Engineer: The target is a MarR family transcriptional regulator from Bacteroidota, with this sequence: MFVETDKDSFDFNQYRTFRERSIGRILWRLKRYTSNFIEPRLHALGYTDFKMSYLMFLANIEESGITNNELAKRACVTKQMMSKIVGLLETAGYIYTEKNPNDSRSSIIFLNERGKELFVSLKACMQEAREKFDLVVGHERMEQVIDTMVELVNKLESEEQ

The starting design is a 75-residue minibinder: SMTKEEAKEYLEGFSPETRNIILGWLMEFNTDDPEDLDDFVEFVADKTGSDDKEKVRKFLLALGKHFLLFFAIYM

Predicted starting complex, target first:
Amino acid sequence: MFVETDKDSFDFNQYRTFRERSIGRILWRLKRYTSNFIEPRLHALGYTDFKMSYLMFLANIEESGITNNELAKRACVTKQMMSKIVGLLETAGYIYTEKNPNDSRSSIIFLNERGKELFVSLKACMQEAREKFDLVVGHERMEQVIDTMVELVNKLESEEQ
Amino acid sequence: SMTKEEAKEYLEGFSPETRNIILGWLMEFNTDDPEDLDDFVEFVADKTGSDDKEKVRKFLLALGKHFLLFFAIYM
């Protein structure tokens, strides 16, 4: 009786086989797993206020810094929201700012020493995650996956120029 | 709570550029973590100019719950 009504609704089974090989879906699932693996380990190391979403901002801070305007553009947030985020990250103790010598209306954002230590710790946590993946499918197979993904990213980014 | 159909309609009310930004943020924010969800709500409300943060929150919870559907439609 209700089978006809159920057939008129969305049916996840129609997409099951197609979706299993979708590159975007695979990347999303692995990103989520990796984040859920790393975040509590960083908390245990003393970064208790850290959230993986902070990397949308912190990972864009270059050795020479980044302007607040350029960071807002890369993160797709307004200048007002960027000011709030900068304040939050300064209070959390990961960044500092300096007035831009070339434009007094803007600031340059830098990682401070705790922010640099965060990235050292993050690297170690990512190595632990990689060791987990190696146990699941083997080190050699993981090296092949990483090599292929790096080659793909590098070639695609070169074409954007 | 917002249904997947309501969330799809809400999402389609934004420009394609804004939709892509929100869906990209879904990769970065963990909707199962209340504090992270609060931040996600602020980002989306700021980006879209929405003053109804409870509706935004319901929307983002529906996106997280039904990510397979939204990923299949838009990605």

Where do they meet?

Analyst: The structures and binding outcomes here are computational estimates, and none has been measured. Binder helix 2 lies against target Leu27, Trp28, Lys31, Met56 and the loop carrying Cys76 and Val77. Helix 3 covers target Phe57, Met81 and Ile85, with polar contacts to Lys51, Ser53, Thr78 and Lys84. Helix 4 reaches target Phe10, Phe12, Arg25 and Trp28.

Engineer: What happens with binder Leu68 to Glu, in helix 4?

Analyst: Predicted affinity rises, and this becomes the working design. Leucine rests against target Arg25. Glutamate keeps that contact and adds salt bridges to target Arg19 and Arg25, which suggests that this positively charged patch suits a polar side chain better than a pure hydrocarbon.

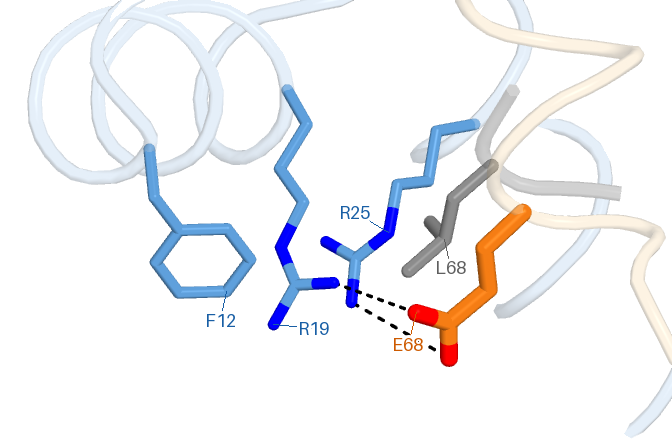
Leu68 to Glu, with the old side chain in gray, the new one in orange, and target Phe12, Arg19 and Arg25 in blue. In every panel, a dashed line is a polar contact in that particular model; the text counts only contacts that most of the models share.

Engineer: And Trp25 to Pro, in helix 2?

Analyst: That design is far less likely to bind, by the model, so Trp25 stays. Tryptophan lies against target Met56 and Val77, whereas the proline variant cannot be placed reliably on the target. Proline removes a broad hydrophobic surface and lacks the backbone hydrogen a helix needs, so both packing and fold may suffer.

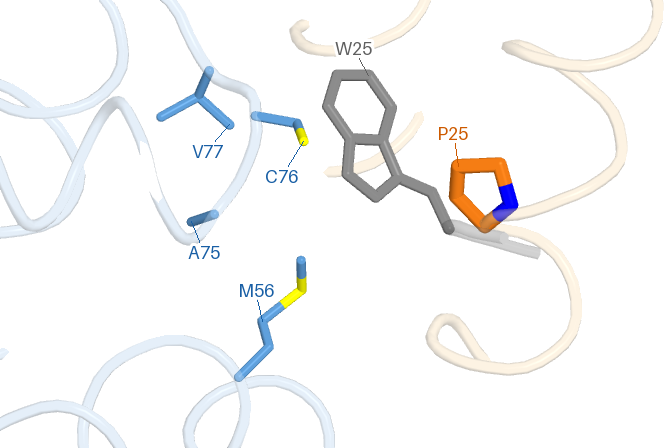
Trp25 to Pro beside target Met56, Ala75, Cys76 and Val77.

Engineer: How does Phe71 to Leu fare, in helix 4?

Analyst: Predicted binding is about the same, and the change is not kept. Phenylalanine touches target Gly24 and Trp28, while leucine reaches only Trp28. A smaller hydrophobic group seems sufficient here.

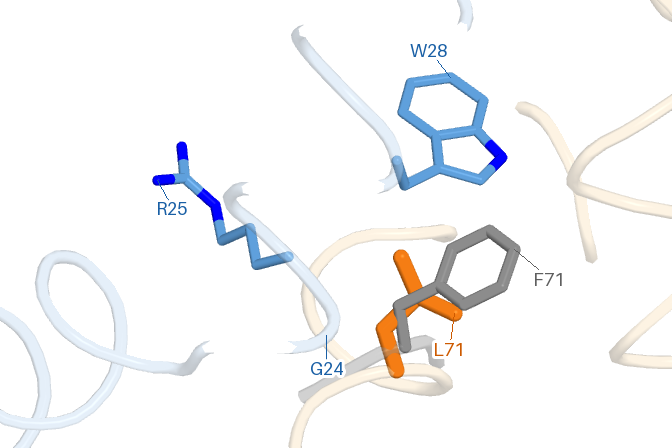
Phe71 to Leu with target Gly24, Arg25 and Trp28.

Engineer: What about Asp39 to Leu, in helix 3?

Analyst: Predicted binding is stronger, and Leu39 joins Glu68 in the working design. Aspartate forms a salt bridge with target Lys51, and leucine trades it for hydrophobic contact with target Leu88. Meanwhile binder Asp33 picks up a salt bridge to Lys51. The benefit may come from adding nonpolar packing while another acid takes over the charge pairing.

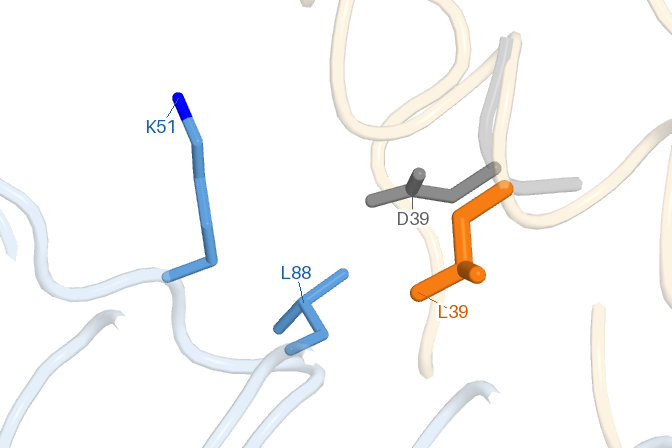
Asp39 to Leu near target Lys51 and Leu88.

Engineer: And Asp33 to Leu, in the loop before helix 3?

Analyst: Predicted affinity falls sharply, so Asp33 stays. The aspartate sits close to the like charge of target Glu39, but it also pairs with target Lys51. Leucine loses that salt bridge and only grazes Glu39, though binder Trp25 gains contact with target Cys76. The bridge apparently matters more than relief from the repulsion, and aspartate may also suit the loop's shape.

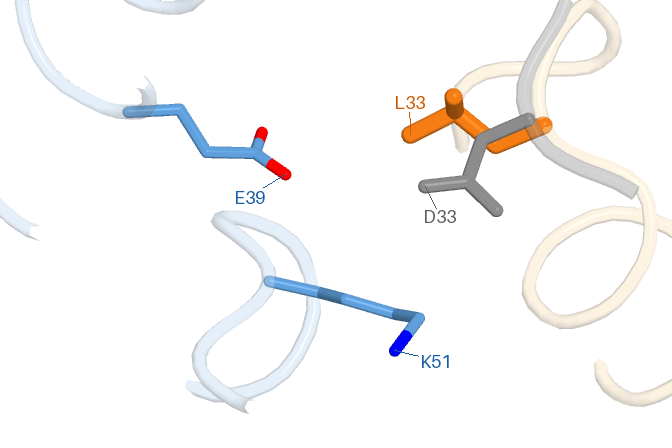
Asp33 to Leu with target Glu39 and Lys51.

Engineer: What do Asp36 to Thr and Leu39 to Lys do together, in helix 3?

Analyst: By the model, the pair is much less likely to bind, and neither is kept. In the working design, Asp36 hydrogen bonds to target Ser53 and Leu39 meets target Leu88. The variant has no trustworthy bound arrangement to compare. Removing an acid and adding a positive charge near target Lys51 could be unfavorable, but the two changes cannot be judged separately.

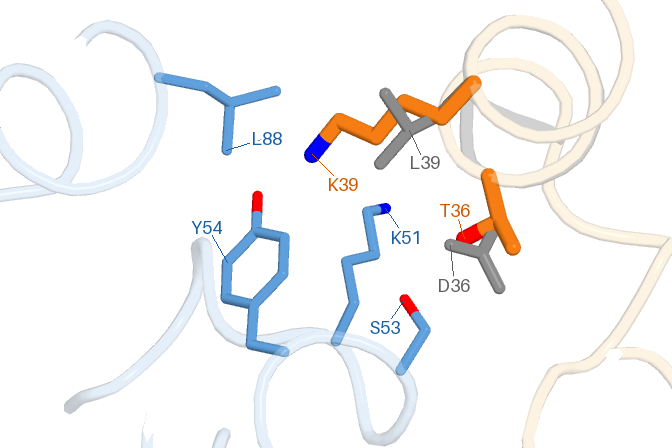
Asp36 to Thr and Leu39 to Lys, overlaid on the earlier design's pose, with target Lys51, Ser53, Tyr54 and Leu88.

Engineer: How about Met27 to Tyr, in helix 2?

Analyst: Predicted affinity holds steady, and Met27 remains. Methionine touches target Leu27, Trp28 and Lys31. Tyrosine keeps the latter two and adds a backbone hydrogen bond with Lys31. Elsewhere, binder Trp25 gains target Cys76 and binder Lys8 loses target Phe10, so the gains and losses may cancel.

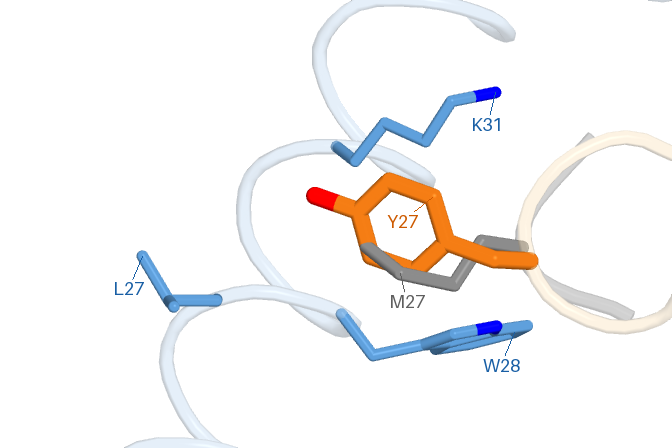
Met27 to Tyr beside target Leu27, Trp28 and Lys31.

Engineer: What comes of Ile73 to Phe, in helix 4?

Analyst: It is predicted to bind about as tightly, so the working design keeps Ile73. Either side chain leans on target Phe10, and the aromatic ring finds no additional partner.

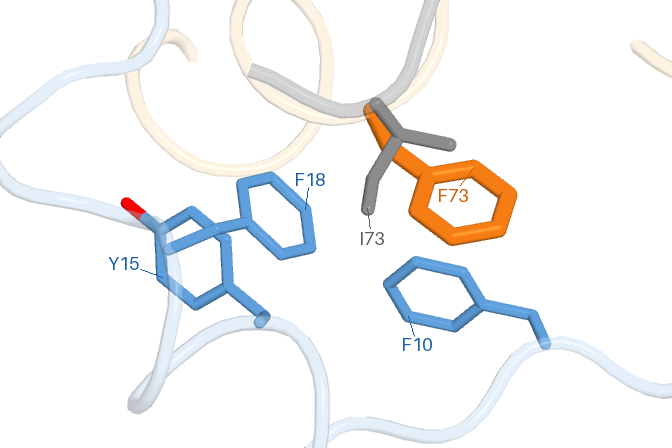
Ile73 to Phe with target Phe10, Tyr15 and Phe18.

Engineer: And Glu5 to Val, in helix 1?

Analyst: There is no clear shift in predicted binding, and Glu5 stays. Glutamate lies against target Phe12, while valine has no consistent partner. Binder Lys8 also loses target Phe10, and binder Met27 loses target Leu27. These contacts appear to contribute little.

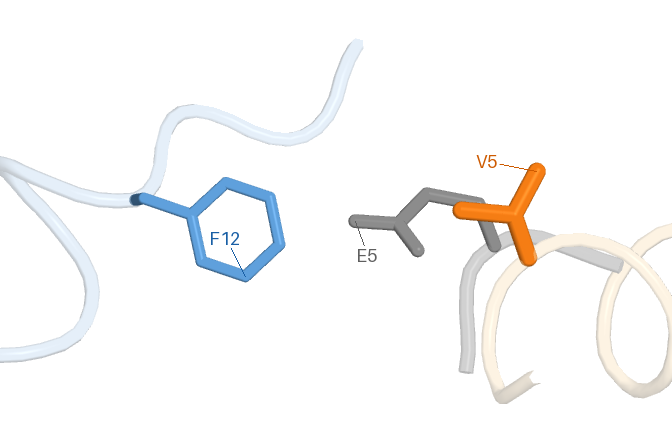
Glu5 to Val near target Phe12.

Engineer: What about Ile21 to Trp in helix 2, combined with Ile73 to Met?

Analyst: Predicted affinity is essentially unchanged, and neither is carried forward. Tryptophan keeps isoleucine's contact with target Cys76 and hydrogen bonds to the backbone of target Ala75, but Met73 only brushes target Phe10. Other contacts shift both ways: binder Trp25 gains target Met56 and Phe57, for example, while binder Phe29 loses Met56. The changes could each be neutral or could offset one another.

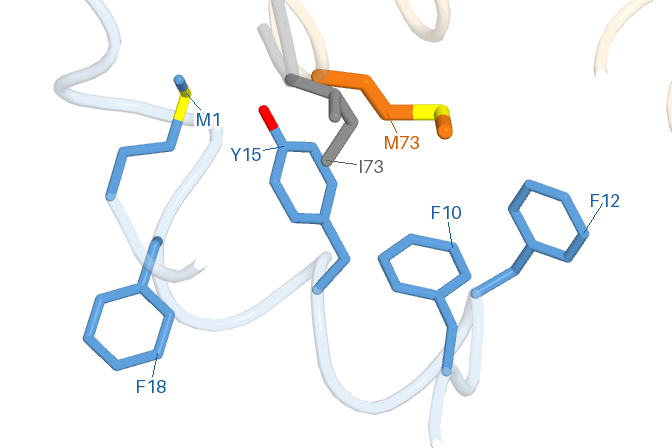
Ile73 to Met with target Phe10, Phe12, Tyr15 and Phe18.

Engineer: How does Phe71 to Met compare?

Analyst: The design is about as likely to bind, by the model, and Phe71 remains. Like leucine, methionine holds target Trp28 and gives up Gly24, while binder Glu42 gains contact with target Met81. This position seems to accept several hydrophobic shapes.

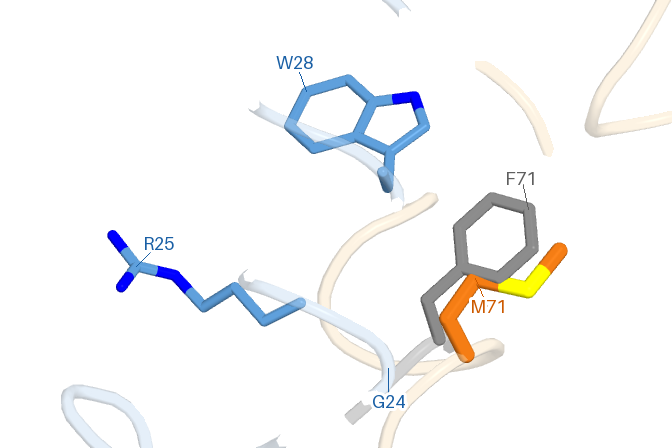
Phe71 to Met beside target Gly24, Arg25 and Trp28.

Engineer: What happens with Glu28 to Val, in helix 2?

Analyst: Predicted binding is weaker, so Glu28 stays. Glutamate forms a salt bridge with target Lys31 and rests on Met56. Valine touches target Ser53 and Met56 but cannot pair with a charge. Binder Lys4, Lys8 and Leu69 also lose contacts on the target's Phe10 and Phe12 patch. The missing bridge is a plausible cause, perhaps along with a shift in how the binder sits.

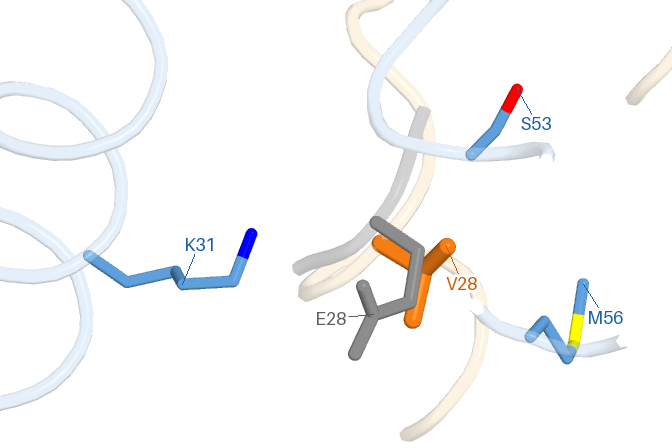
Glu28 to Val with target Lys31, Ser53 and Met56.

Engineer: And Asp36 to Gln in helix 3, with Phe67 to Trp in helix 4?

Analyst: That design is predicted to bind far more weakly, and both changes are dropped. Glutamine touches target Lys51 but loses aspartate's hydrogen bond to Ser53. Tryptophan extends phenylalanine's contact with target Trp28 to Arg25 and Arg29, while contacts with target Tyr15, Gly24 and Leu27 disappear elsewhere. Both designs that replace Asp36 fare badly, which points to that residue, although neither isolates it.

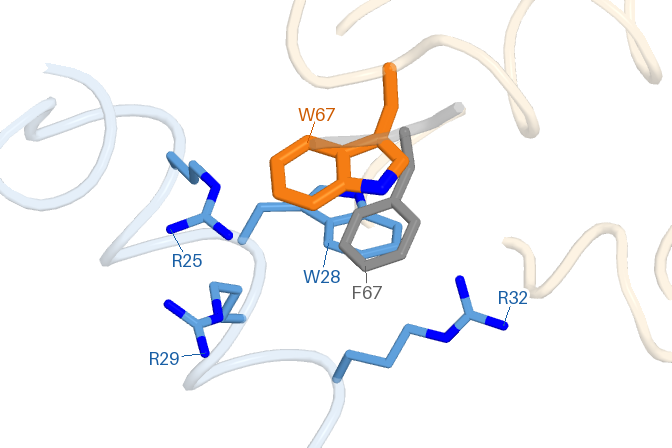
Phe67 to Trp among target Arg25, Trp28, Arg29 and Arg32.

Engineer: What does Glu68 to Tyr do?

Analyst: Predicted affinity stays roughly level, and Glu68 is retained. In the working design, glutamate has a salt bridge with target Arg25 and a backbone hydrogen bond with Tyr15. Tyrosine simply lies against Arg25, and binder Leu69 loses target Phe10. The bridge therefore looks replaceable, perhaps because a polar aromatic ring is also a better neighbor for arginine than leucine is.

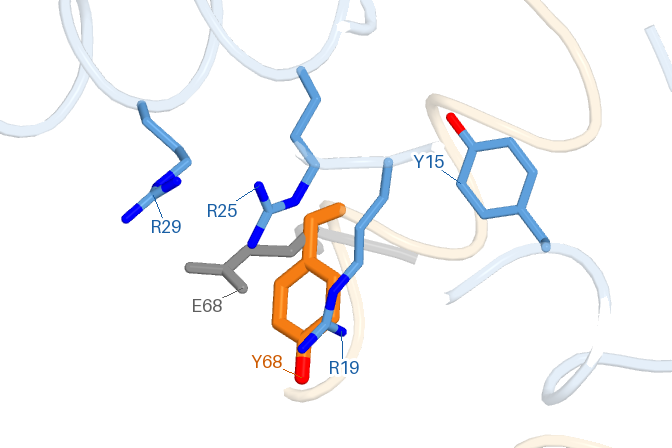
Glu68 to Tyr with target Tyr15, Arg19, Arg25 and Arg29.

Engineer: How about Tyr74 to Trp, at the end of helix 4?

Analyst: Predicted binding hardly moves, so Tyr74 stays. Neither ring makes lasting contact with the target, which probably explains the indifference. Binder Lys8 loses target Phe10 and binder Leu69 loses target Tyr15, at no evident cost.

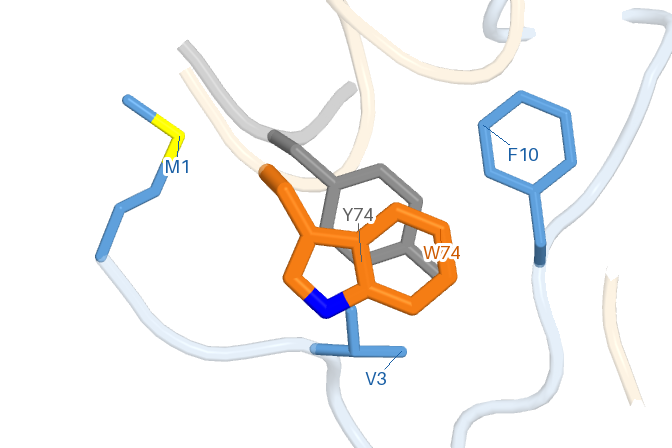
Tyr74 to Trp with target Met1, Val3 and Phe10.

Engineer: And Met27 to Leu?

Analyst: The model gives it much the same affinity, and Met27 remains. The new leucine still meets target Trp28 and makes a backbone hydrogen bond with Lys31, but lacks methionine's packing against target Leu27 and Lys31. All three side chains tried here reach Trp28, which may be enough.

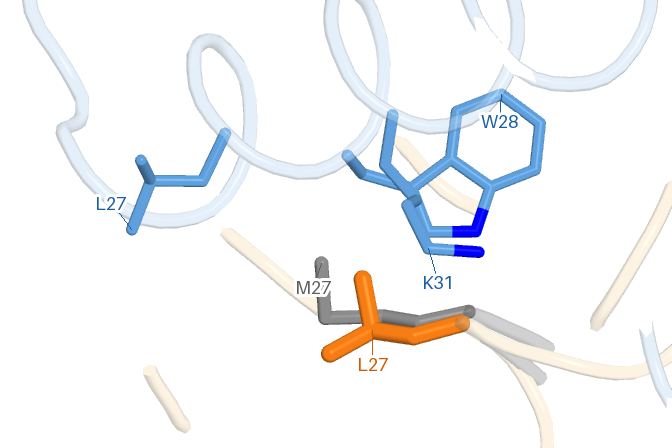
Binder Met27 to Leu beside target Leu27, Trp28 and Lys31.

Engineer: What about Phe43 to Met in helix 3, together with Leu69 to Asp in helix 4?

Analyst: Predicted affinity rises greatly, and both enter the working design. Methionine keeps phenylalanine's contacts with target Phe57, Met81 and Ile85 but lets go of Val77. Leu69 touches target Phe10, Phe12 and Tyr15, whereas aspartate keeps Phe12 and forms a salt bridge with Arg19. Elsewhere, binder Trp25 and Lys47 engage target Cys76 and binder Glu42 meets target Met81, while binder Phe71 loses target Gly24. Flexible methionine may settle better into the hydrophobic patch, and another acid may suit the arginines, but neither change can be credited alone.

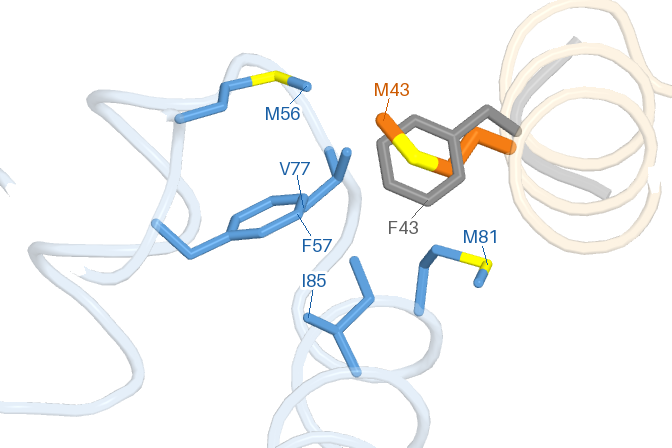
Phe43 to Met with target Met56, Phe57, Val77, Met81 and Ile85.

Engineer: Which design ranks highest overall?

Analyst: The one carrying Asp39 to Leu, Phe43 to Met, Leu68 to Glu and Leu69 to Asp. It is predicted to bind far more tightly than the start, with a confidently modelled interface. Its sequence is: SMTKEEAKEYLEGFSPETRNIILGWLMEFNTDDPEDLDLFVEMVADKTGSDDKEKVRKFLLALGKHFEDFFAIYM

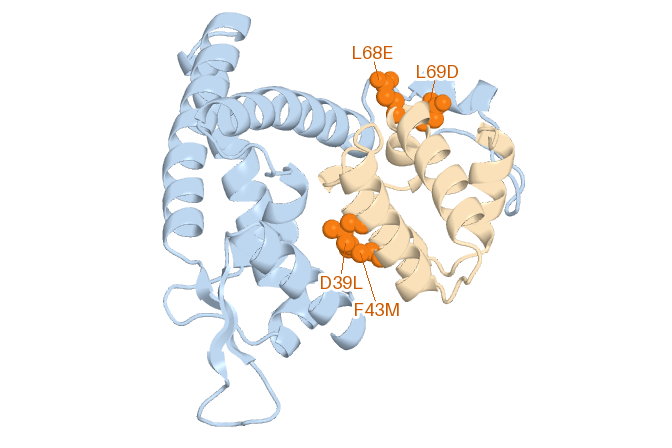
The whole complex, with the target in pale blue, the binder in pale orange, and side chains that differ from the start as orange spheres.

Engineer: So what does this target want from a binder?

Analyst: The predictions favor hydrophobic packing bordered by acids. On the binder, that means Trp25 against target Met56, Cys76 and Val77, and Met43 against target Phe57, Met81 and Ile85. Leucine is preferred to aspartate at binder position 39, although its contact with target Leu88 does not persist in the final model.

Among the acids, they favor binder Glu28 facing target Lys31, Asp33 facing target Lys51, and probably Asp36 bonding to target Ser53. Near target Arg19 and Arg25, they favor glutamate or tyrosine at binder position 68, and Asp69 as tried alongside Met43.

Binder positions 5, 27, 71, 73 and 74 tolerate the substitutions tried without predicted gain. The predictions argue against proline at binder position 25, against hydrophobic replacements for Glu28 or Asp33 and, less certainly, against replacing Asp36 or putting lysine at position 39.